# Editing a minibinder against a HicB family antitoxin

Our target is a type II toxin-antitoxin system HicB family antitoxin from Eubacteriales, or possibly one domain of it: MKENYVYPAVFTKTEQGNIEITFLDFPEIIAEASSTDEALKTAQEALAISILGYLEEKRELPEASFLMEGVIYIQVWMPFFKNMAKEVYVRKSVTIPEWLDILAKKNSVNYSAALVKGIKSELGIEN

We start from this 72-residue minibinder: PLYVNYGINFPGFPRRAIRAARYLLEENPDDEEIQEEARELIEDAEENRGSNEEIALRIQELFWLARDRAAQ

Structure prediction before any mutation:
Amino acid sequence: MKENYVYPAVFTKTEQGNIEITFLDFPEIIAEASSTDEALKTAQEALAISILGYLEEKRELPEASFLMEGVIYIQVWMPFFKNMAKEVYVRKSVTIPEWLDILAKKNSVNYSAALVKGIKSELGIEN
Amino acid sequence: PLYVNYGINFPGFPRRAIRAARYLLEENPDDEEIQEEARELIEDAEENRGSNEEIALRIQELFWLARDRAAQ
């Protein structure tokens, strides 16, 4: 079974000083890092998670593009990353006050993260 | 399902989501379902409708749909 994958990535500096990470063979990957020091790790993790998604859904991976210039080749060793993907999420339908929904949307609140944090707080679970 | 979401909390997320959805429009000009869903994604990202996780999930699933149809 194939355990190593290598795909070319392009790093582009944003106006905010962050690093945008794109993969030619995975146009759907949405990745950004706060610094060059974090960009390689972020690219590796984003690629690994995408590959795991393909494998979990029993989908064939795109063939890796080969480019002579302008790319950074990102290697992932899948046995390392398979354990990182074991967190299982469930969907819940919830109702919140309209005024709170409007404010949360205006401030780009992550509803799932806020719900998880709130439930952990109620249970006394501290990260 | 596993999804790529390593940029959803950065200020560039809406622009990157829109770029991914435009890629789908350009690569699938004759697929009415993909055309409609990708345009809806662009609107939602532009209008900040839905969570960034939901938008990223919809993008991933739509890319998989497009690839399934291309592979037959």
């Amino acid at each position: 079974m194939k355990e190593n994958y290598v795909y070319p990535a392009v790093f582009t500096k944003t106006e905010q000083g962050n690093i945008e990470i794109t993969f030619l063979d995975f146009p759907e990957i949405i990745a950004e890092a706060s610094s060059t020091d974090e960009a390689l790790k972020t690219a590796q993790e984003a690629l690994a998670i995408s590959i795991l998604g393909y494998l979990e859904e029993k989908r064939e991976l795109p063939e890796a593009s080969f480019l002579m210039e302008g790319v950074i080749y990102i290697q992932v060793w899948m046995p390392f990353f398979k354990n990182m993907a074991k967190e299982v999420y469930v969907r819940k339908s919830v109702t919140i006050p309209e005024w709170l929904d409007i404010l949360a949307k205006k401030n780009s609140v992550n509803y799932s993260a806020a719900l998880v944090k709130g439930i952990k707080s109620e249970l006394g679970i501290e990260n | 399902p596993l999804y790529v979401n390593y940029g959803i909390n950065f200020p560039g997320f809406p622009r990157r989501a829109i770029r991914a959805a435009r890629y789908l429009l350009e690569e699938n000009p004759d697929d009415e379902e993909i055309q409609e869903e990708a345009r809806e994604l662009i609107e939602d990202a532009e209008e900040n409708r839905g969570s960034n996780e939901e938008i990223a999930l919809r993008i991933q699933e739509l890319f998989w749909l497009a690839r399934d149809r291309a592979a037959q």

The site on the target includes strands carrying Glu20, Ala31 and Glu32, a loop from Leu24 to Ile30, and a helical surface from Thr42 to Glu57, followed by Arg59 and Pro62. The binder meets it with an opening loop and its first and third helices.

Every structure and binding outcome here comes from prediction, and none from measurement. As we go, edited residues always belong to the binder, and the partners they touch belong to the target.

## The opening loop and the edges of the site

We begin with N9D+F10L+F63V. In the loop, Asn9 has no steady partner and Phe10 rests on target Glu32; in helix 3, Phe63 covers Pro27 and Glu28. This mutant's predicted affinity is far higher than the starting design's, so it becomes the current lead. Asp9 grazes Asn110, Leu10 meets Ala31 and Glu32, and Val63 keeps Glu28. Smaller side chains may seat the binder better, but we cannot credit any single edit.

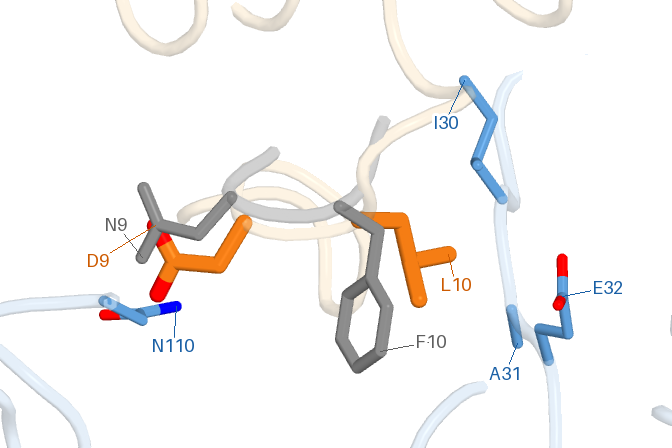
F10L and N9D near target Ile30, Ala31, Glu32 and Asn110, with old side chains overlaid in gray, new ones orange and the target blue. Here and below, any dashes link polar atoms that lie close in one sampled model; the text follows the consensus of the predictions, so the two can differ.

Now take L2R. In the current lead, loop residue Leu2 touches nothing consistently. The predicted affinity goes down. Arg2 finds no partner either, while binder Gly7 loses its backbone hydrogen bond to target Ile30. The contacts at position 2 do not explain this.

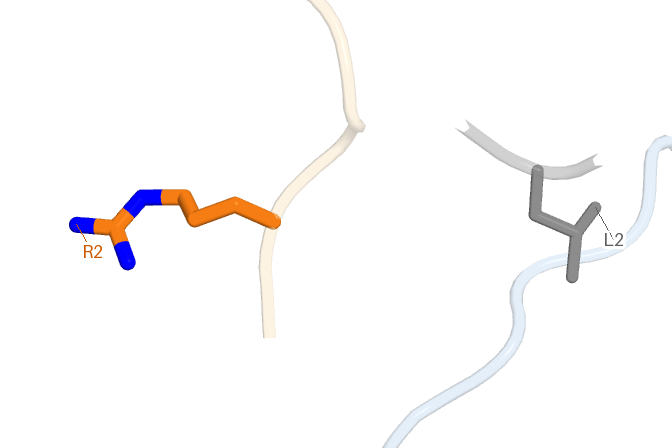
L2R, with no target residue close enough to draw.

What about Y3R+Y6F+R16I? Tyr3 touches target Gly53. Tyr6 lies against Thr42, Glu45, Ala46 and Ile49, hydrogen-bonding to Glu45, and Arg16 in helix 1 forms salt bridges with Glu20 and Glu32. Carrying these edits, the binder forms a weaker predicted interaction than the current lead. Arg3 pairs with Glu56, but Phe6 keeps only Ile49, and Ile16 offers only packing. The lost polar contacts probably outweigh the gains.

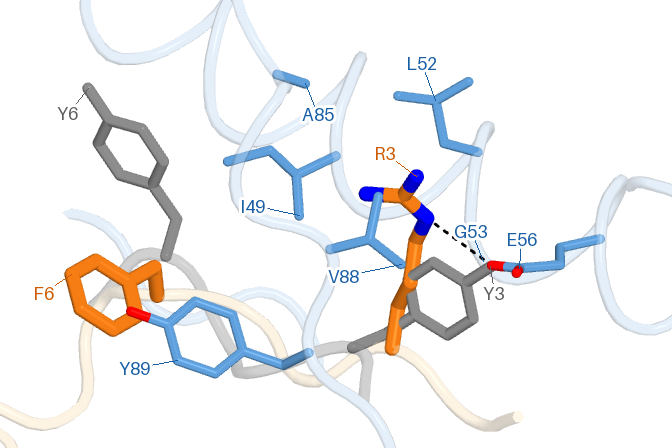
Y6F and Y3R, with target residues including Ile49, Leu52, Gly53 and Glu56.

E53M changes a helix 3 glutamate that forms a salt bridge with target Arg91. Compared with the current lead, this mutant's computed affinity appears far lower. Met53 has no steady partner, and binder Gly7 and Leu10 also lose contacts. The charge pair may help orient this version of the binder.

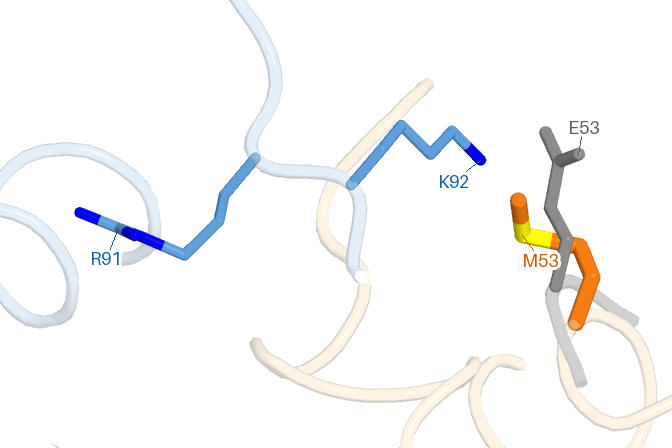
E53M beside target Arg91 and Lys92.

Y6H takes us back to the tyrosine spanning the target helix from Thr42 to Ile49. The prediction flags a drop in affinity. His6 retains Thr42 and Ala46 but gives up Glu45 and Ile49, suggesting that the smaller ring cannot cover this surface.

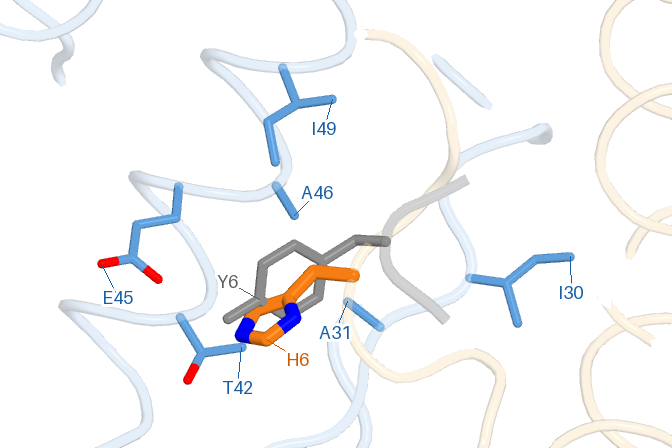
Y6H with target Ile30, Ala31, Thr42, Glu45, Ala46 and Ile49.

Y3H+Y6R replaces the same tyrosine, along with the one on target Gly53. With this pair, the modelled interaction is weaker than the current lead's. The binder shifts, His3 has no steady contact, and Arg6 touches Thr42 and pairs with Glu45. A salt bridge seems a poor exchange for broad aromatic packing.

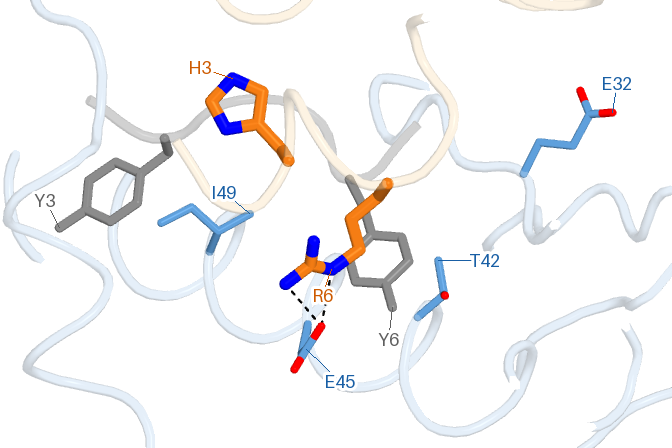
Y6R and Y3H with target Glu32, Thr42, Glu45 and Ile49.

## Around the target's loop

Consider L10Y+R19I+Y23R. Leu10 sits on target Ala31 and Glu32; along helix 1, Arg19 pairs with Glu20 and Tyr23 leans on Pro27. This mutant's predicted affinity is far below the current lead's. Tyr10 adds Ile30, Ile19 loses touch, and Arg23 bonds to the Leu24 backbone. The binder moves and its Gly7 backbone bond disappears, perhaps because of extra bulk at position 10 or the missing charge at 19.

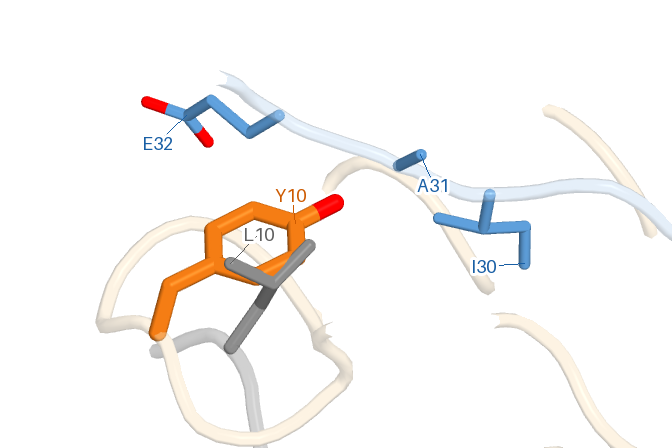
L10Y against target Ile30, Ala31 and Glu32.

Next is G7N+L10S+R67K. Gly7 bonds backbone to backbone with target Ile30, and Leu10 covers Ala31 and Glu32. Arg67, in helix 3, touches Pro62 and hydrogen-bonds to Tyr54 and the Asp25 backbone. The computed affinity falls sharply. No reliable bound arrangement emerges, so we have no new contacts to read. Glycine allows unusual backbone shapes that the loop may need, though any of the three edits could be responsible.

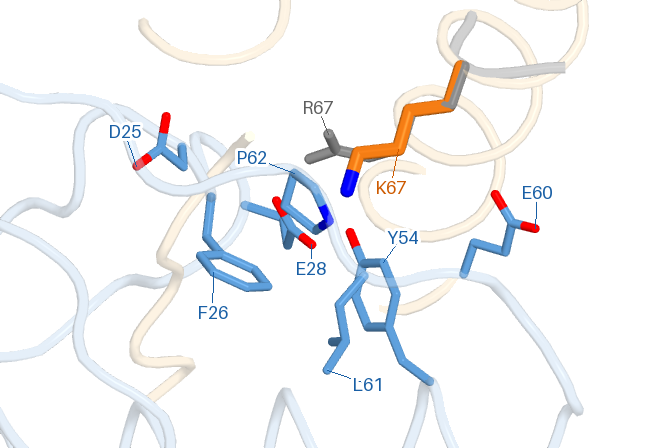
R67K overlaid on the earlier pose, near target Asp25, Glu28, Tyr54 and Pro62.

V63Y+W64Q edits neighbours in helix 3: Val63 touches target Glu28, and Trp64 lies across Tyr54, Glu57 and Arg59. Carrying both edits, the binder is expected to interact far more weakly than the current lead. Its placement is uncertain. Glutamine lacks tryptophan's broad face, and tyrosine restores bulk at position 63; either could disturb the fit.

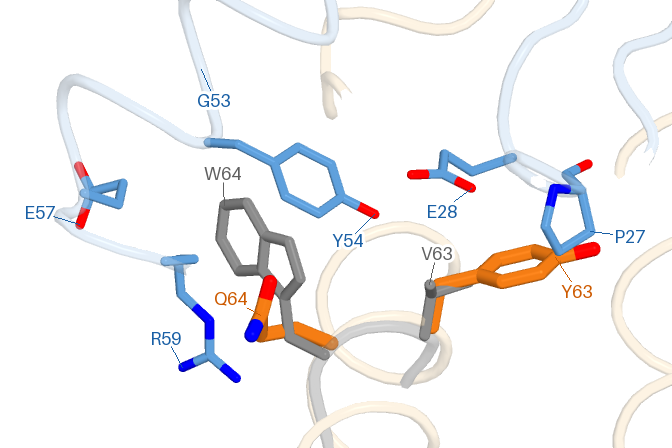
V63Y and W64Q overlaid on the earlier pose, near target Pro27, Glu28, Tyr54, Glu57 and Arg59.

In N5L+R19Q, we replace a loop asparagine that bonds to the backbone of target Glu28 and Ile30, and the arginine paired with Glu20. This mutant's predicted affinity comes out below the current lead's. Leu5 turns to Val90, and Gln19 only brushes Glu20. Leucine's side chain cannot hydrogen-bond and glutamine has no charge, so both edits plausibly cost something.

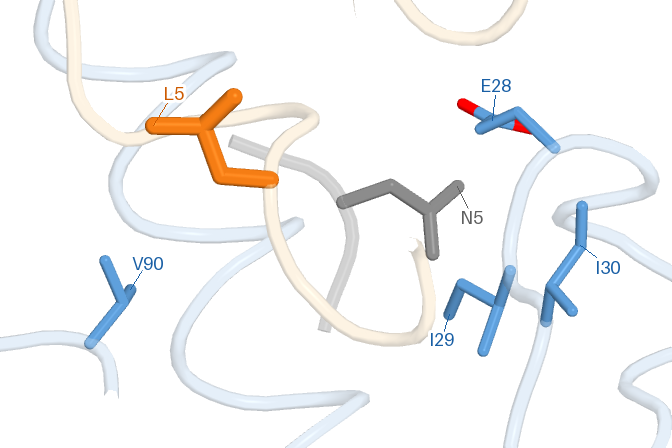
N5L with target Glu28, Ile29, Ile30 and Val90.

## Helix 1 and the target's strands

G12S adds a side chain to helix 1 where Gly12 has no steady contact. The predicted affinity goes up, and this mutant becomes the current lead. Ser12 hydrogen-bonds to target Glu32, while binder Arg16 loses its salt bridges to Glu20 and Glu32. A short hydroxyl-bearing side chain apparently suits this acidic spot well enough to offset that.

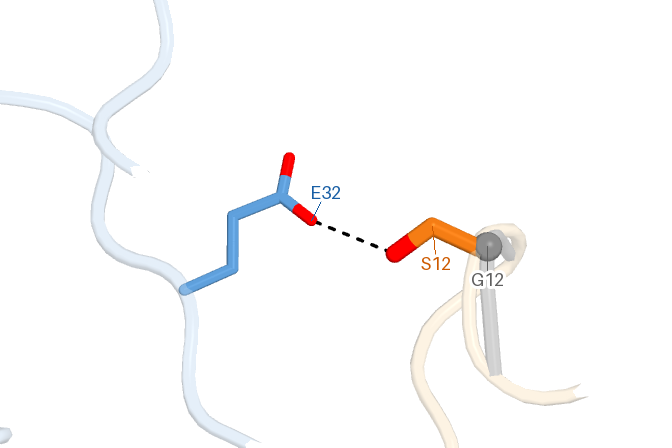
G12S beside target Glu32, with the old binder overlaid on the new pose.

Now try F13E+V63P+R67Q. Phe13 rests on target Ile30, Val63 on Glu28, and Arg67 engages Asp25, Tyr54 and Pro62. With these edits, the modelled interaction is far weaker than the current lead's. The binder cannot be placed confidently. Possible causes include an acid facing hydrophobic Ile30, a proline disrupting helix 3, and the loss of arginine's reach.

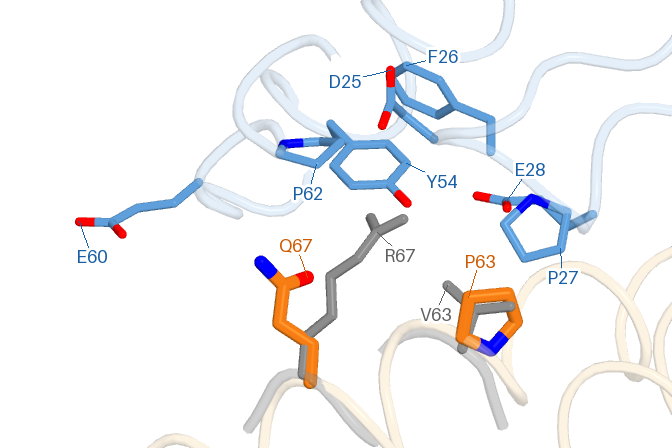
R67Q and V63P overlaid on the earlier pose, near target Asp25, Pro27, Glu28, Tyr54 and Pro62.

Then comes R16Q+L57R. Arg16 now lies against target Glu20 and Ile30 and bonds to the backbone of Ile21 and Ala31; Leu57, in helix 3, has no steady partner. This mutant's predicted affinity is higher, making it the current lead. Gln16 keeps the packing and hydrogen-bonds to Glu32, while Arg57 makes no steady contact. Elsewhere, binder Trp64 gains a backbone hydrogen bond with Arg59, and binder Tyr6 loses its bond to Glu45. Glutamine may fit the strands better, but the two edits are not tested apart.

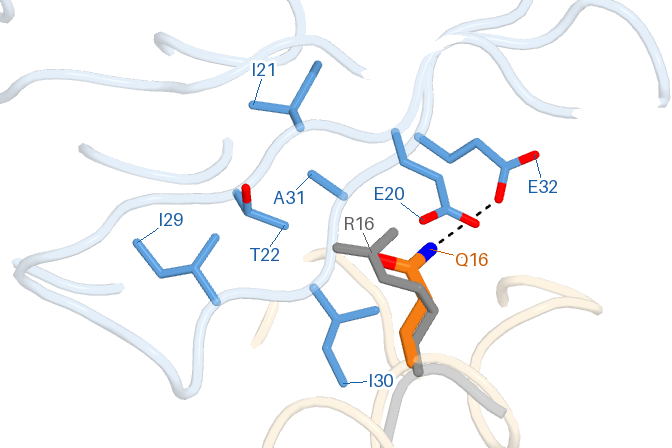
R16Q among target residues including Glu20, Ile21, Ile30, Ala31 and Glu32.

R15E+Q16L changes an arginine paired with target Glu20 and the glutamine we just introduced. The call on predicted affinity is a steep drop. The binder shifts, Glu15 has no steady partner, and Leu16 keeps only Ile30. Acidic strands probably repel the added glutamate, and leucine cannot supply the bond to Glu32.

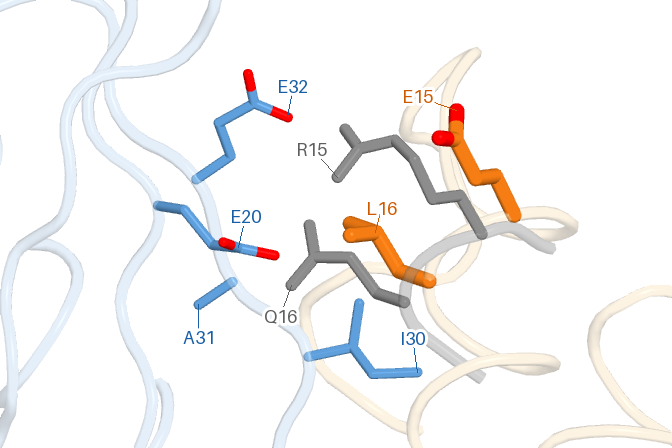
Q16L and R15E with target Glu20, Ile30, Ala31 and Glu32.

F13V, on its own, replaces the ring resting on target Ile30. Carrying it, the binder forms a weaker computed interaction than the current lead. Val13 still touches Ile30, but binder Asn5 and Gly7 lose their bonds to the target backbone, even as binder Gln16 and Arg19 gain others. The larger ring may help hold the opening loop in place.

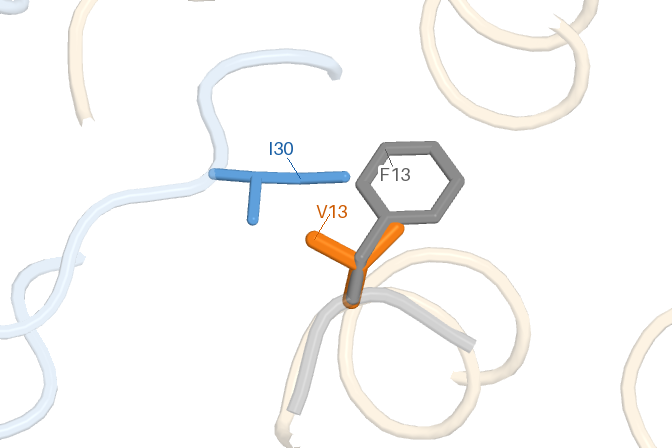
F13V against target Ile30.

## Across both helices and the loop

Take Q16K+A20K+R67K. Gln16 bonds to target Glu32, Ala20 in helix 1 grazes Pro27, and Arg67 engages Asp25, Tyr54 and Pro62. This mutant's predicted affinity is lower than the current lead's. Yet Lys16 pairs with Glu20 and Glu32, and Lys20 bonds to the backbone of Pro27 and Ile29. Lys67 keeps arginine's hydrogen bonds without its packing, and binder Ser12 and Arg15 lose their polar contacts. Those losses seem to outweigh the additions.

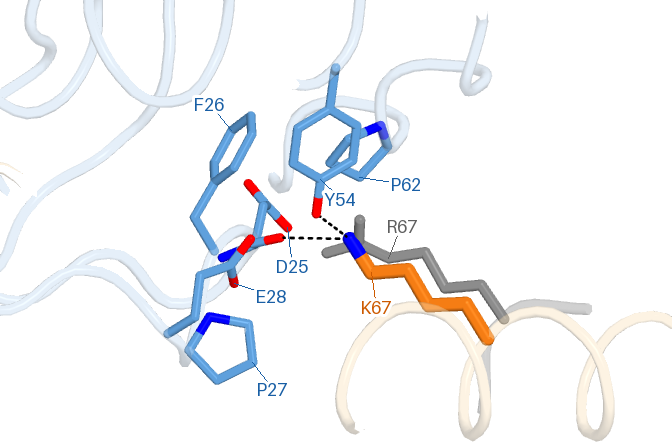
R67K with target Asp25, Phe26, Pro27, Glu28, Tyr54 and Pro62.

F13V+W64F+R67Q alters the ring on target Ile30 and the tryptophan and arginine that share Tyr54. The prediction flags a large loss of affinity. No dependable pose is found. F13V alone costs less, which suggests that shrinking position 64, changing position 67, or both add to the damage.

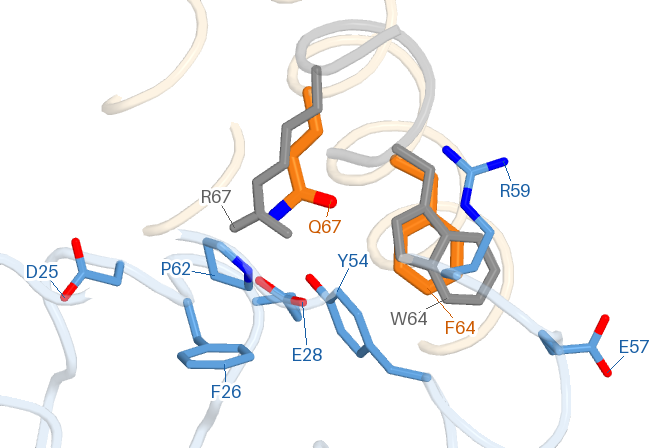
R67Q and W64F overlaid on the earlier pose, near target Asp25, Tyr54, Glu57, Arg59 and Pro62.

In Q16K+V63R+W64M, the old residues meet target Glu32, Glu28 and the patch around Tyr54, respectively. With this combination, the expected interaction is far weaker than the current lead's. The bound position is unresolved. Adding positive charge near target acids is apparently not enough, and flexible methionine may be a poor substitute for a flat ring.

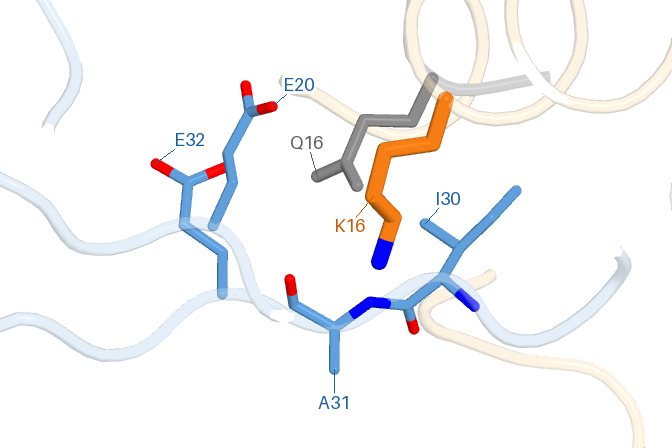
Q16K overlaid on the earlier pose, near target Glu20, Ile30, Ala31 and Glu32.

Y6F+Q16I changes the tyrosine on target Ala31 and the helical surface, and the glutamine bonded to Glu32. This mutant's predicted affinity is far below the current lead's. There is no trustworthy pose to inspect. Both edits remove polar groups, a plausible cause, although Tyr6 has no steady hydrogen bond to the target in the current lead.

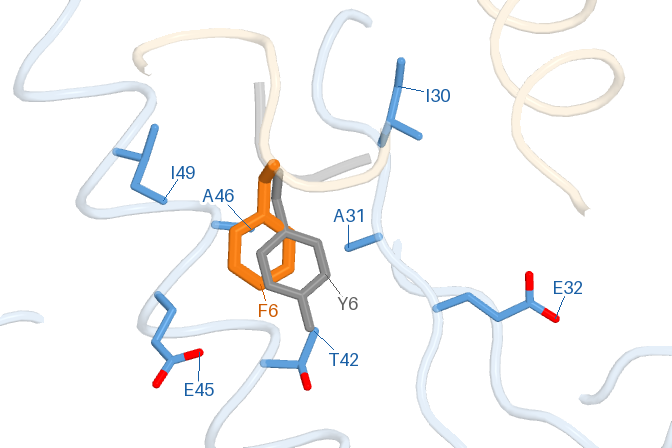
Y6F with target residues including Ala31, Thr42, Glu45, Ala46 and Ile49.

## The interface as a whole

The best design overall carries N9D+F10L+G12S+R16Q+L57R+F63V. Its modelled interface is confident, and it is predicted to bind far better than the starting design.

Here is its sequence: PLYVNYGIDLPSFPRQAIRAARYLLEENPDDEEIQEEARELIEDAEENRGSNEEIARRIQELVWLARDRAAQ

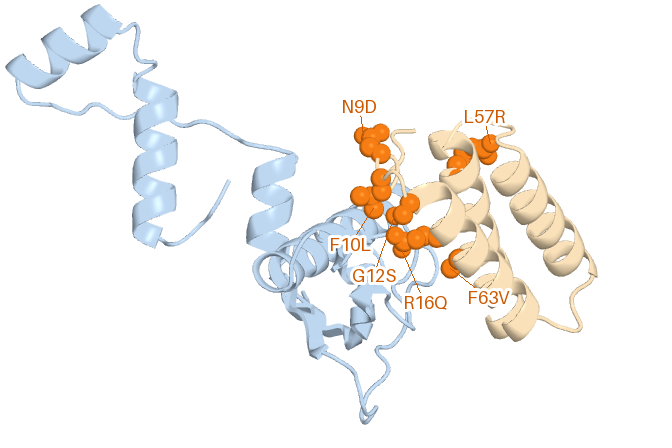
The final complex, with the target pale blue, the binder pale orange and side chains that differ from the start as orange spheres.

So what does this target want? In the binder's opening loop, the predictions favor Tyr6 across the target helix, Asn5 and Gly7 bonding to the target backbone, and a moderately sized hydrophobic Leu10. In helix 1, they favor aromatic Phe13 on target Ile30, neutral donors Ser12 and Gln16 for target Glu32, and Arg15 and Arg19 for target Glu20. In helix 3, they favor a small Val63 on target Glu28, with broad Trp64 and long Arg67 around target Tyr54. They also favor keeping binder Glu53, although it has no steady contact in the final model.

Single edits support the choices at binder positions 6, 12, 13 and 53; the others rest on combinations. The predictions argue against shrinking the aromatics at 6, 13 and 64, putting acids or a purely hydrophobic residue 16 against the target's strands, and giving up established packing for a new salt bridge.